Designing an antibody against the FKBP-type domain of trigger factor

How can one antibody satisfy a cluster of aromatic side chains, several acidic groups and the exposed backbone of a strand? That is the problem posed by this site on the FKBP-type prolyl isomerase domain of Mycoplasmoides gallisepticum trigger factor. None of these antibodies has been made or assayed; all structures and binding effects are predictions.

Target: GDIAFLDFSGEIDNKAFEGGKAKNYELEIGSNSFIPGFEDQMVGMKVGEKRDLNLTFPKDYHEKTYAGKPVLFKVKLNSIKEVQLP

Starting Fv: VH: QVHLVQSGSELKKPGASVKVSCKASGYPLEIYYIKWVRQAPGQGLEWMGWIQPDGESPAYAQGFTGRFVFSLDTSVDTAFLEISSLKTEDTGIYYCATRVYTRINKETNRYAFGDVWGRGTLVTVSS VL: QSVLTQPPSASGTPGQSVNISCSGSSSITYRPAIYWYQQLPGTAPKLLIYRNNLRHSGVPDRFSGSKSDTSASLAISGLRSEDEADYYCATVEIYFNRFLFGGGTKLTVL

Co-folded model of the target and the binder:
């Protein structure tokens, strides 16, 4: 599987939140490991492209502080690596 | 090959400070995170947090947000963990770890995945 | 605190199979992957399985991983005495850039 390396920063109510920022985060493409819609809104991104993603945490999200809240993720796609399976 | 070389064992008294080093050889830290993991005697692994290459805003696990400081010196490819105001419950082995991606050949965008750990640094806090 | 639960111990005899479970408290649906580590006595942890079911380099195929919506499992077939170790599952909490370990399972090979 391919790994996307992305910078992201998240804002709830126009304020950054703890843990909502990372650089070169390793996303396995197709894993659906982010909240619903995250990968869908990344469709068509090119390496080097920045994009704002407007999403909502699920109402049953395990971190109750964020459950059901709208979130803005600012994302930059830094690279994509094809990782050879053993 | 990629290695993480950690500093030697430390014996400290409560209230002192310690600084553990984790030197990377075979790759630059400017690209890769370093995570820190503690293991108290007879206990499981505890993720303490990690620090990203830019050195900004390291992430700390709950319980590690006060006396624990991660830093990087990319000029010598070394990560550091500093623990202040040591307590006896800080006794344990402290590991650094990272993930590396090594290009299989320069003609393709194909990489081999590596998971690399230091051997651990024993910190003993005893009065 | 760990949100991944493992049985504290497991056992088997040489040649048999054993499964070690790893369950989340309520919500592993949004976690990207389950990792499994082996820790032999006196050594650093060693990655066995990444991304739920992929074997790390050099790991024999008698080690295998699987994941469902609510739990993950490490299977070890053809048990050998050198498999006696502590085994940890782990996952990443994406929105906090955290790596969470299970409590660990001590495997005894009788």
């Amino acid at each position: 599987g391919d790994i996307a390396f992305l910078d992201f920063s998240g804002e709830i109510d126009n304020k950054a939140f703890e843990g909502g920022k990372a650089k070169n985060y390793e996303l396995e493409i197709g894993s659906n490991s982010f909240i619903p819609g995250f990968e869908d809104q990344m469709v068509g991104m090119k390496v080097g492209e920045k994009r704002d993603l407007n999403l909502t945490f699920p109402k049953d999200y395990h971190e109750k502080t964020y459950a059901g809240k709208p979130v803005l993720f600012k994302v930059k796609l830094n690279s994509i690596k094809e990782v050879q399976l053993p | 090959q990629v290695h993480l070389v950690q500093s030697g064992s430390e014996l400290k008294k409560p209230g002192a400070s310690v600084k553990v080093s984790c030197k990377a050889s075979g790759y630059p830290l400017e690209i890769y995170y370093i995570k820190w993991v503690r293991q108290a005697p007879g206990q499981g692994l505890e993720w303490m947090g990690w620090i990203q290459p830019d050195g900004e805003s390291p992430a700390y696990a709950q319980g590690f947000t006060g006396r624990f400081v991660f830093s990087l010196d990319t000029s010598v490819d070394t990560a550091f963990l500093e623990i202040s105001s040591l307590k006896t419950e800080d006794t344990g082995i402290y590991y650094c770890a990272t993930r590396v991606y090594t290009r299989i050949n320069k003609e393709t965008n194909r990489y081999a995945f590596g998971d690399v750990w230091g051997r651990g640094t024993l910190v003993t806090v005893s009065s | 605190q760990s949100v991944l639960t493992q049985p504290p111990s497991a056992s088997g005899t040489p040649g048999q199979s054993v499964n070690i479970s790893c369950s989340g408290s309520s919500s592993i649906t949004y976690r990207p992957a389950i990792y499994w580590y082996q820790q032999l006595p006196g050594t650093a942890p060693k990655l066995l399985i990444y991304r739920n079911n992929l074997r790390h380099s050099g790991v024999p195929d008698r080690f295998s991983g699987s994941k469902s919506d609510t739990s993950a499992s490490l299977a070890i077939s053809g048990l050998r005495s050198e498999d006696e170790a502590d085994y940890y599952c782990a996952t990443v909490e994406i929105y906090f850039n955290r790596f969470l370990f299970g409590g660990g399972t001590k495997l005894t090979v009788l």

HC and LC mark heavy- and light-chain residues, numbered sequentially along each chain; unmarked residues are the target's. Each variant is built on and compared with the baseline, the best design so far.

Q: What does HC p.Tyr33Lys + p.Asp54Leu + p.Phe113Trp do? The tyrosine grazes Lys23, Asn24 and Tyr25, the aspartate pairs with Lys23, and the phenylalanine brushes Val83.

A: Predicted affinity holds level, and the baseline stays. Tryptophan rests against Val83, perhaps offsetting the lost salt bridge.

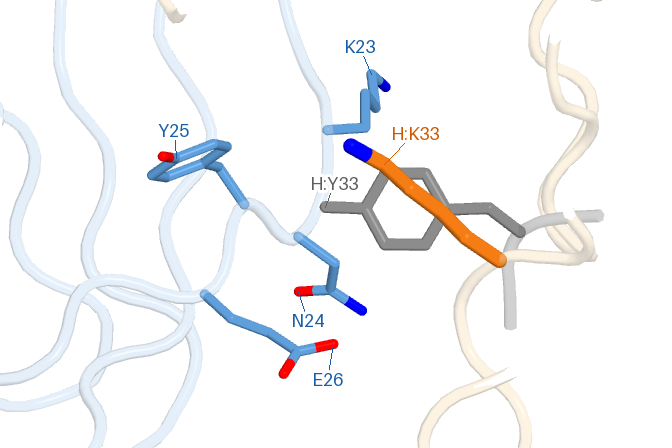
HC p.Tyr33Lys near Lys23 and Tyr25, with the old side chain gray, the new orange and target residues blue. Throughout, dashed lines are the polar contacts of just the one model drawn; the discussion ignores those that don't recur across predictions.

Q: And HC p.Tyr32Asn + HC p.Asn109His + LC p.Leu54Ile? The tyrosine has no steady partner, the asparagine hydrogen-bonds to the Ile80 and Glu82 backbone, and the leucine touches Leu85.

A: This variant is expected to enhance affinity and becomes the baseline. HC Asn32 hydrogen-bonds to Asn24 and Glu26, HC His109 keeps only the Glu82 bond, and LC Ile54 still meets Leu85. The added bonds may help, though no change is tested alone.

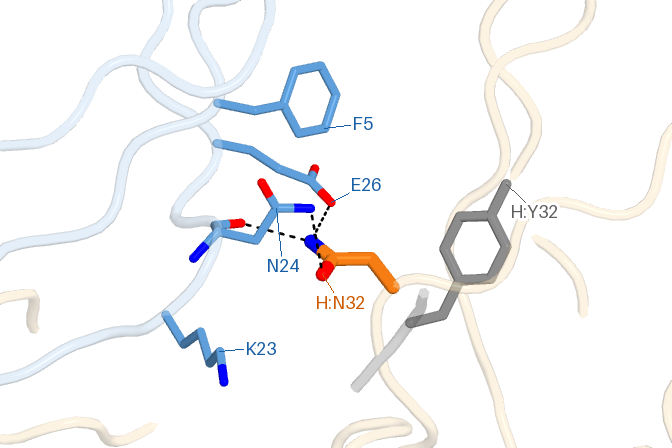
HC p.Tyr32Asn beside Asn24 and Glu26.

Q: What follows from HC p.Tyr101Thr + HC p.Tyr111Trp + LC p.Tyr50Leu? HC Tyr101 covers Phe5, Lys81 and Val83 and hydrogen-bonds to Glu26. HC Tyr111 lies on Lys81, its backbone paired with Glu82 and Gln84, while LC Tyr50 skims Leu85 and Pro86.

A: The set is predicted to destabilize the complex and is dropped. Tryptophan adds packing and leucine grazes Glu28, but threonine reaches only Lys81, probably too short to replace the ring.

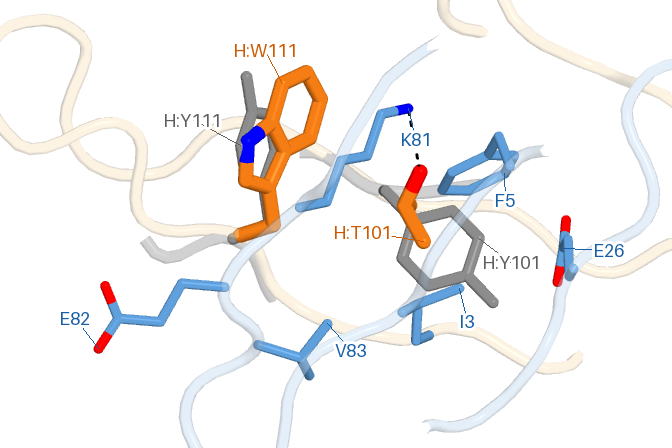
HC p.Tyr101Thr + p.Tyr111Trp with Phe5, Glu26, Lys81 and Val83.

Q: HC Ile104 leans on Gln84. How does HC p.Ile104Trp fare?

A: Reduced affinity is expected, so isoleucine stays. Tryptophan finds no lasting contact, suggesting that its bulk fits poorly.

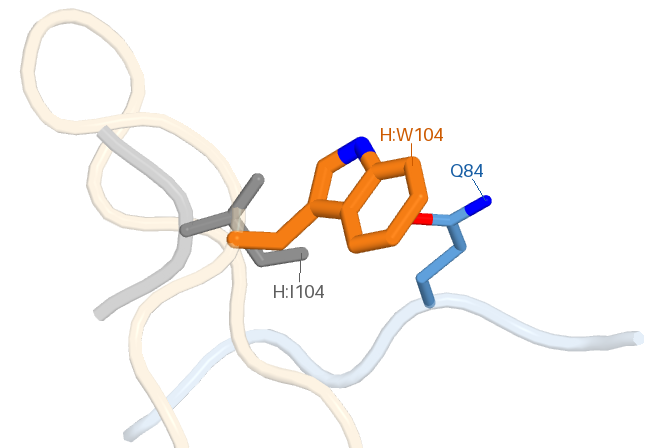
HC p.Ile104Trp with Gln84.

Q: What about HC p.Tyr101Arg + LC p.Thr29Val + LC p.Ile94Met? The tyrosine spans Phe5, Glu26, Lys81 and Val83, the threonine hydrogen-bonds to Asp60, and the isoleucine contacts Phe8, Tyr25, Ser33 and Phe34.

A: The variant is predicted to destabilize the complex greatly and is discarded. Arginine pairs with Glu26 but approaches the positive Lys81, valine cannot bond to Asp60, and methionine loses Phe8. Repulsion and lost contacts probably add up.

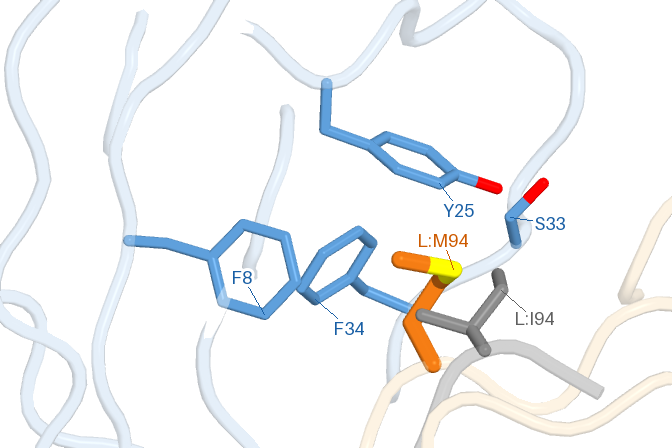
LC p.Ile94Met among Phe8, Tyr25 and Phe34.

Q: LC Phe96 lies against Glu63 and Tyr66. What comes of LC p.Phe96Arg?

A: Little difference in affinity is expected, and the baseline stands. Arginine forms salt bridges with Glu18 and Glu63, which may only repay the lost packing and the cost of shedding water.

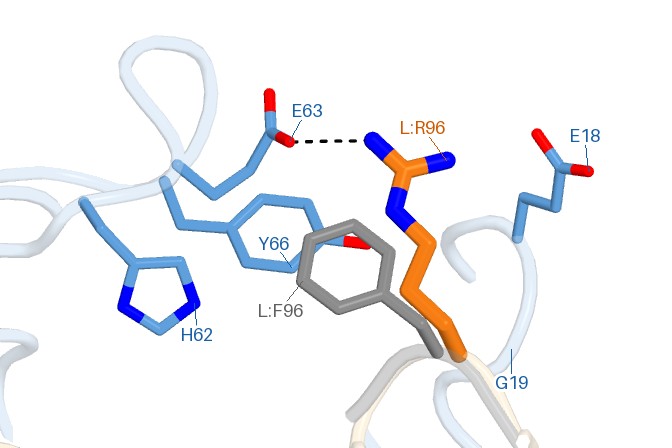
LC p.Phe96Arg with Glu18, Glu63 and Tyr66.

Q: How about HC p.Arg110Asn + LC p.Tyr95Phe + LC p.Phe96Ser? The arginine touches Glu82, and the phenylalanine Glu63 and Tyr66. The tyrosine sits among Phe34, Ile35, Phe57, Tyr61 and Phe73, hydrogen-bonded to the Ile35 backbone.

A: Together they are predicted to stabilize the complex, and all carry forward. LC Phe95 gives up the hydrogen bond and Tyr61 but reaches Phe8 and Phe38, LC Ser96 bonds to His62, and HC Asn110 only skims Glu82. HC Tyr33 and HC Trp50 also settle onto Tyr25, so the antibody may seat better overall.

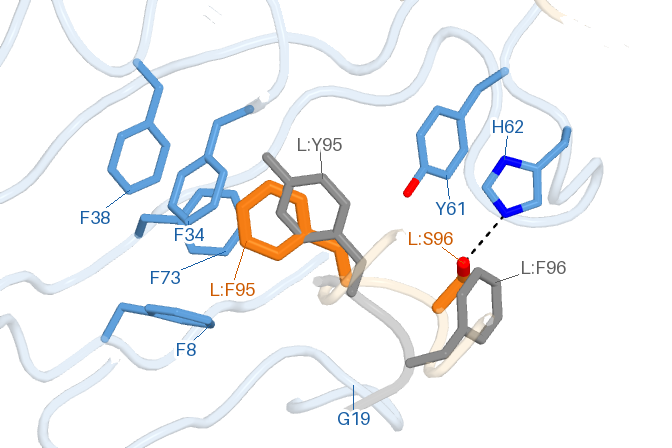
LC p.Tyr95Phe + p.Phe96Ser with Phe8, Phe38 and His62.

Q: LC Asn97 lightly brushes Glu18 and Gly19. Does LC p.Asn97Asp matter?

A: It is expected to reduce affinity and is not kept. Aspartate holds no steady contact, plausibly because Glu18 repels it.

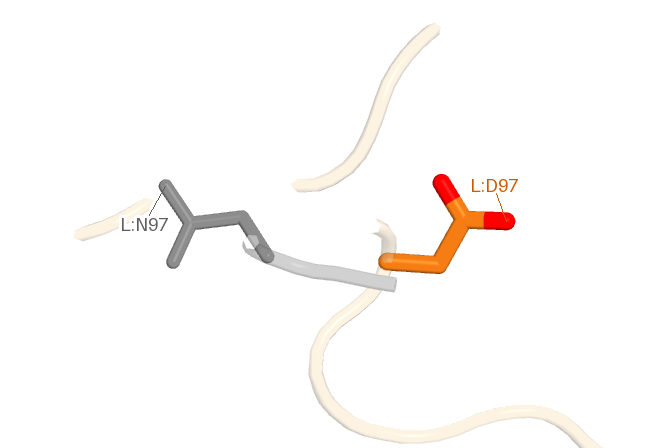
LC p.Asn97Asp, with the old binder overlaid on the new pose and no target residue near enough to draw.

Q: What happens with HC p.Tyr33Asp + HC p.Tyr111Asn + LC p.Glu93Asp? HC Tyr33 engages Tyr25 and the Lys23 backbone, HC Tyr111 engages Lys81, Glu82 and Gln84, and LC Glu93 touches His62.

A: Sharply reduced affinity is predicted, and the baseline remains. The modelled placement is too uncertain for contacts to explain why.

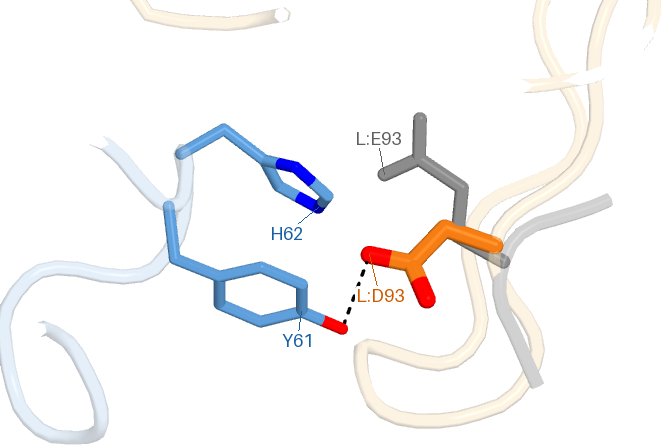
LC p.Glu93Asp with Tyr61 and His62.

Q: Where does LC p.Ile54Leu + p.Phe95Tyr + p.Ser96Phe lead? The isoleucine now grazes Leu85, the phenylalanine fills the aromatic pocket, and the serine bonds to His62.

A: These reversions are predicted to destabilize the complex and are set aside. Tyrosine regains the Ile35 bond but loses Phe8 and Phe38, phenylalanine trades His62 for Tyr61, Glu63 and Tyr66, and leucine still grazes Leu85. The neighboring rings may fit less well as a pair.

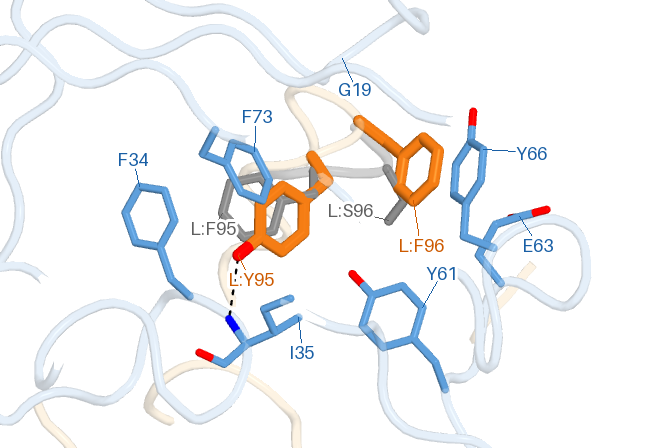
LC p.Phe95Tyr + p.Ser96Phe with Ile35, Tyr61 and Tyr66.

Q: HC Tyr33 rests on Tyr25 and hydrogen-bonds to the Lys23 backbone. What of HC p.Tyr33Leu?

A: The change is expected to reduce affinity, so tyrosine stays. Leucine keeps neither contact, presumably lacking both the reach and the hydroxyl.

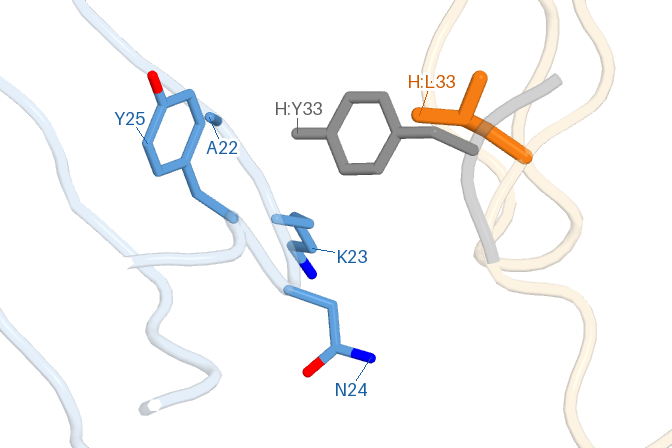
HC p.Tyr33Leu with Lys23 and Tyr25.

Q: How does LC p.Tyr30Phe + p.Arg55Gly + p.Ser96Asp compare? The tyrosine contacts Phe34, Ile35 and Tyr61, the arginine skims Pro86, and the serine holds His62.

A: A destabilized complex is predicted, leaving the baseline in place. Phenylalanine shifts toward Pro36 and Pro58, glycine stays near Pro86, and aspartate leaves His62. An acid may be unwelcome near Glu18 and Glu63, though its effect is not isolated.

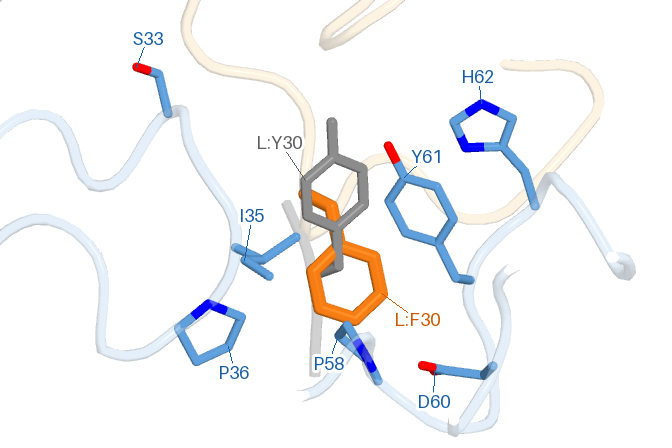
LC p.Tyr30Phe with Ile35, Pro36, Pro58 and Tyr61.

Q: And LC p.Tyr35Leu + p.Phe95Val + p.Ser96Gln? The old residues respectively brush Glu28, fill the aromatic pocket and bond to His62.

A: Predicted stability is about the same, and the baseline is retained. Leucine has no steady partner and valine keeps only Phe34 and Phe57. Glutamine may compensate by bonding to the Glu18 backbone and contacting Tyr61, His62, Glu63 and Tyr66.

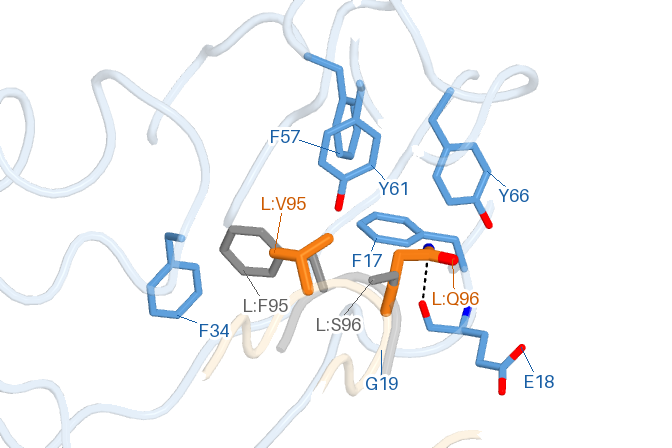
LC p.Phe95Val + p.Ser96Gln with Glu18, Phe34, Phe57 and Tyr66.

Q: What does HC p.Pro28Gly + HC p.Asn110Arg + LC p.Phe95Tyr bring? The proline has no lasting contact, the asparagine skims Glu82, and the phenylalanine occupies the pocket.

A: Expected affinity hardly moves, so nothing is adopted. Glycine gains no contact, and tyrosine again exchanges Phe8 and Phe38 for Tyr61 and the Ile35 bond. Arginine's salt bridge to Glu82 may balance any cost.

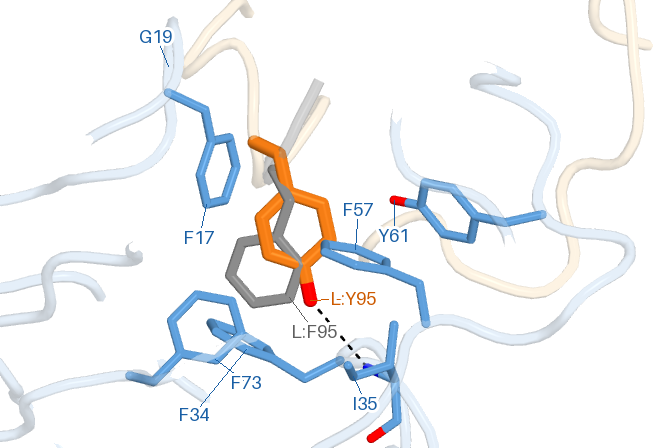
LC p.Phe95Tyr among Phe34, Ile35, Phe57 and Phe73.

Q: LC Arg51 lies against Glu28 and Ser31 and bonds to the Ile29 backbone. What does LC p.Arg51Ser do?

A: It is expected to enhance affinity and joins the baseline. Serine hydrogen-bonds to Glu28 through both backbone and side chain, and LC Tyr35 now bonds there too. The smaller residue probably makes room for this network.

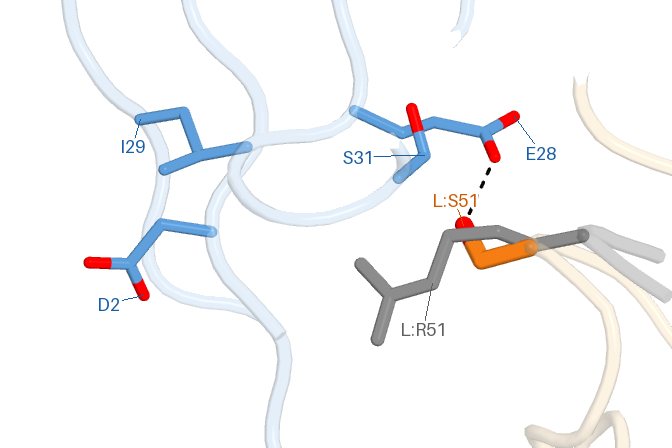
LC p.Arg51Ser with Glu28, Ile29 and Ser31.

That variant is the best overall, with predicted affinity far above the start. It carries HC p.Tyr32Asn + p.Asn109His + p.Arg110Asn and LC p.Arg51Ser + p.Leu54Ile + p.Tyr95Phe + p.Phe96Ser.

Final Fv: VH: QVHLVQSGSELKKPGASVKVSCKASGYPLEINYIKWVRQAPGQGLEWMGWIQPDGESPAYAQGFTGRFVFSLDTSVDTAFLEISSLKTEDTGIYYCATRVYTRINKETHNYAFGDVWGRGTLVTVSS VL: QSVLTQPPSASGTPGQSVNISCSGSSSITYRPAIYWYQQLPGTAPKLLIYSNNIRHSGVPDRFSGSKSDTSASLAISGLRSEDEADYYCATVEIFSNRFLFGGGTKLTVL

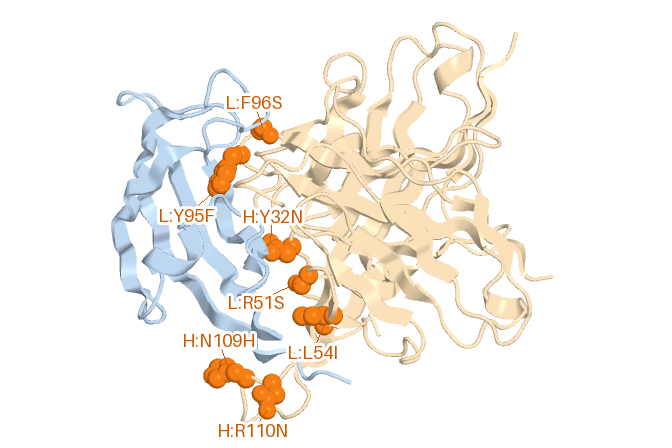
The final complex, with the target pale blue, the binder pale orange and side chains that differ from the start as orange spheres.

What does this target want? Around its aromatic pocket, the predictions favor hydrophobic LC Ile94 and LC Phe95, flanked by LC Tyr30, although valine or tyrosine at LC 95 is tolerated alongside other changes. Beside the pocket they favor neutral hydrogen-bonding groups: LC Ser51 at Glu28, HC Asn32 at Glu26, LC Thr29 at Asp60 and LC Ser96 at His62, with only the first tested alone. Tyrosines carry much of the rest, with HC Tyr33 on Tyr25, HC Tyr101 across Phe5 and Glu26, and HC Tyr111 along the strand edge at Glu82.

The predictions discourage shortening those tyrosines, placing tryptophan at HC 104, or adding acids at LC 97 and possibly LC 96. They also give little reason to answer every target acid with arginine, since no variant that gains a salt bridge this way improves on its baseline.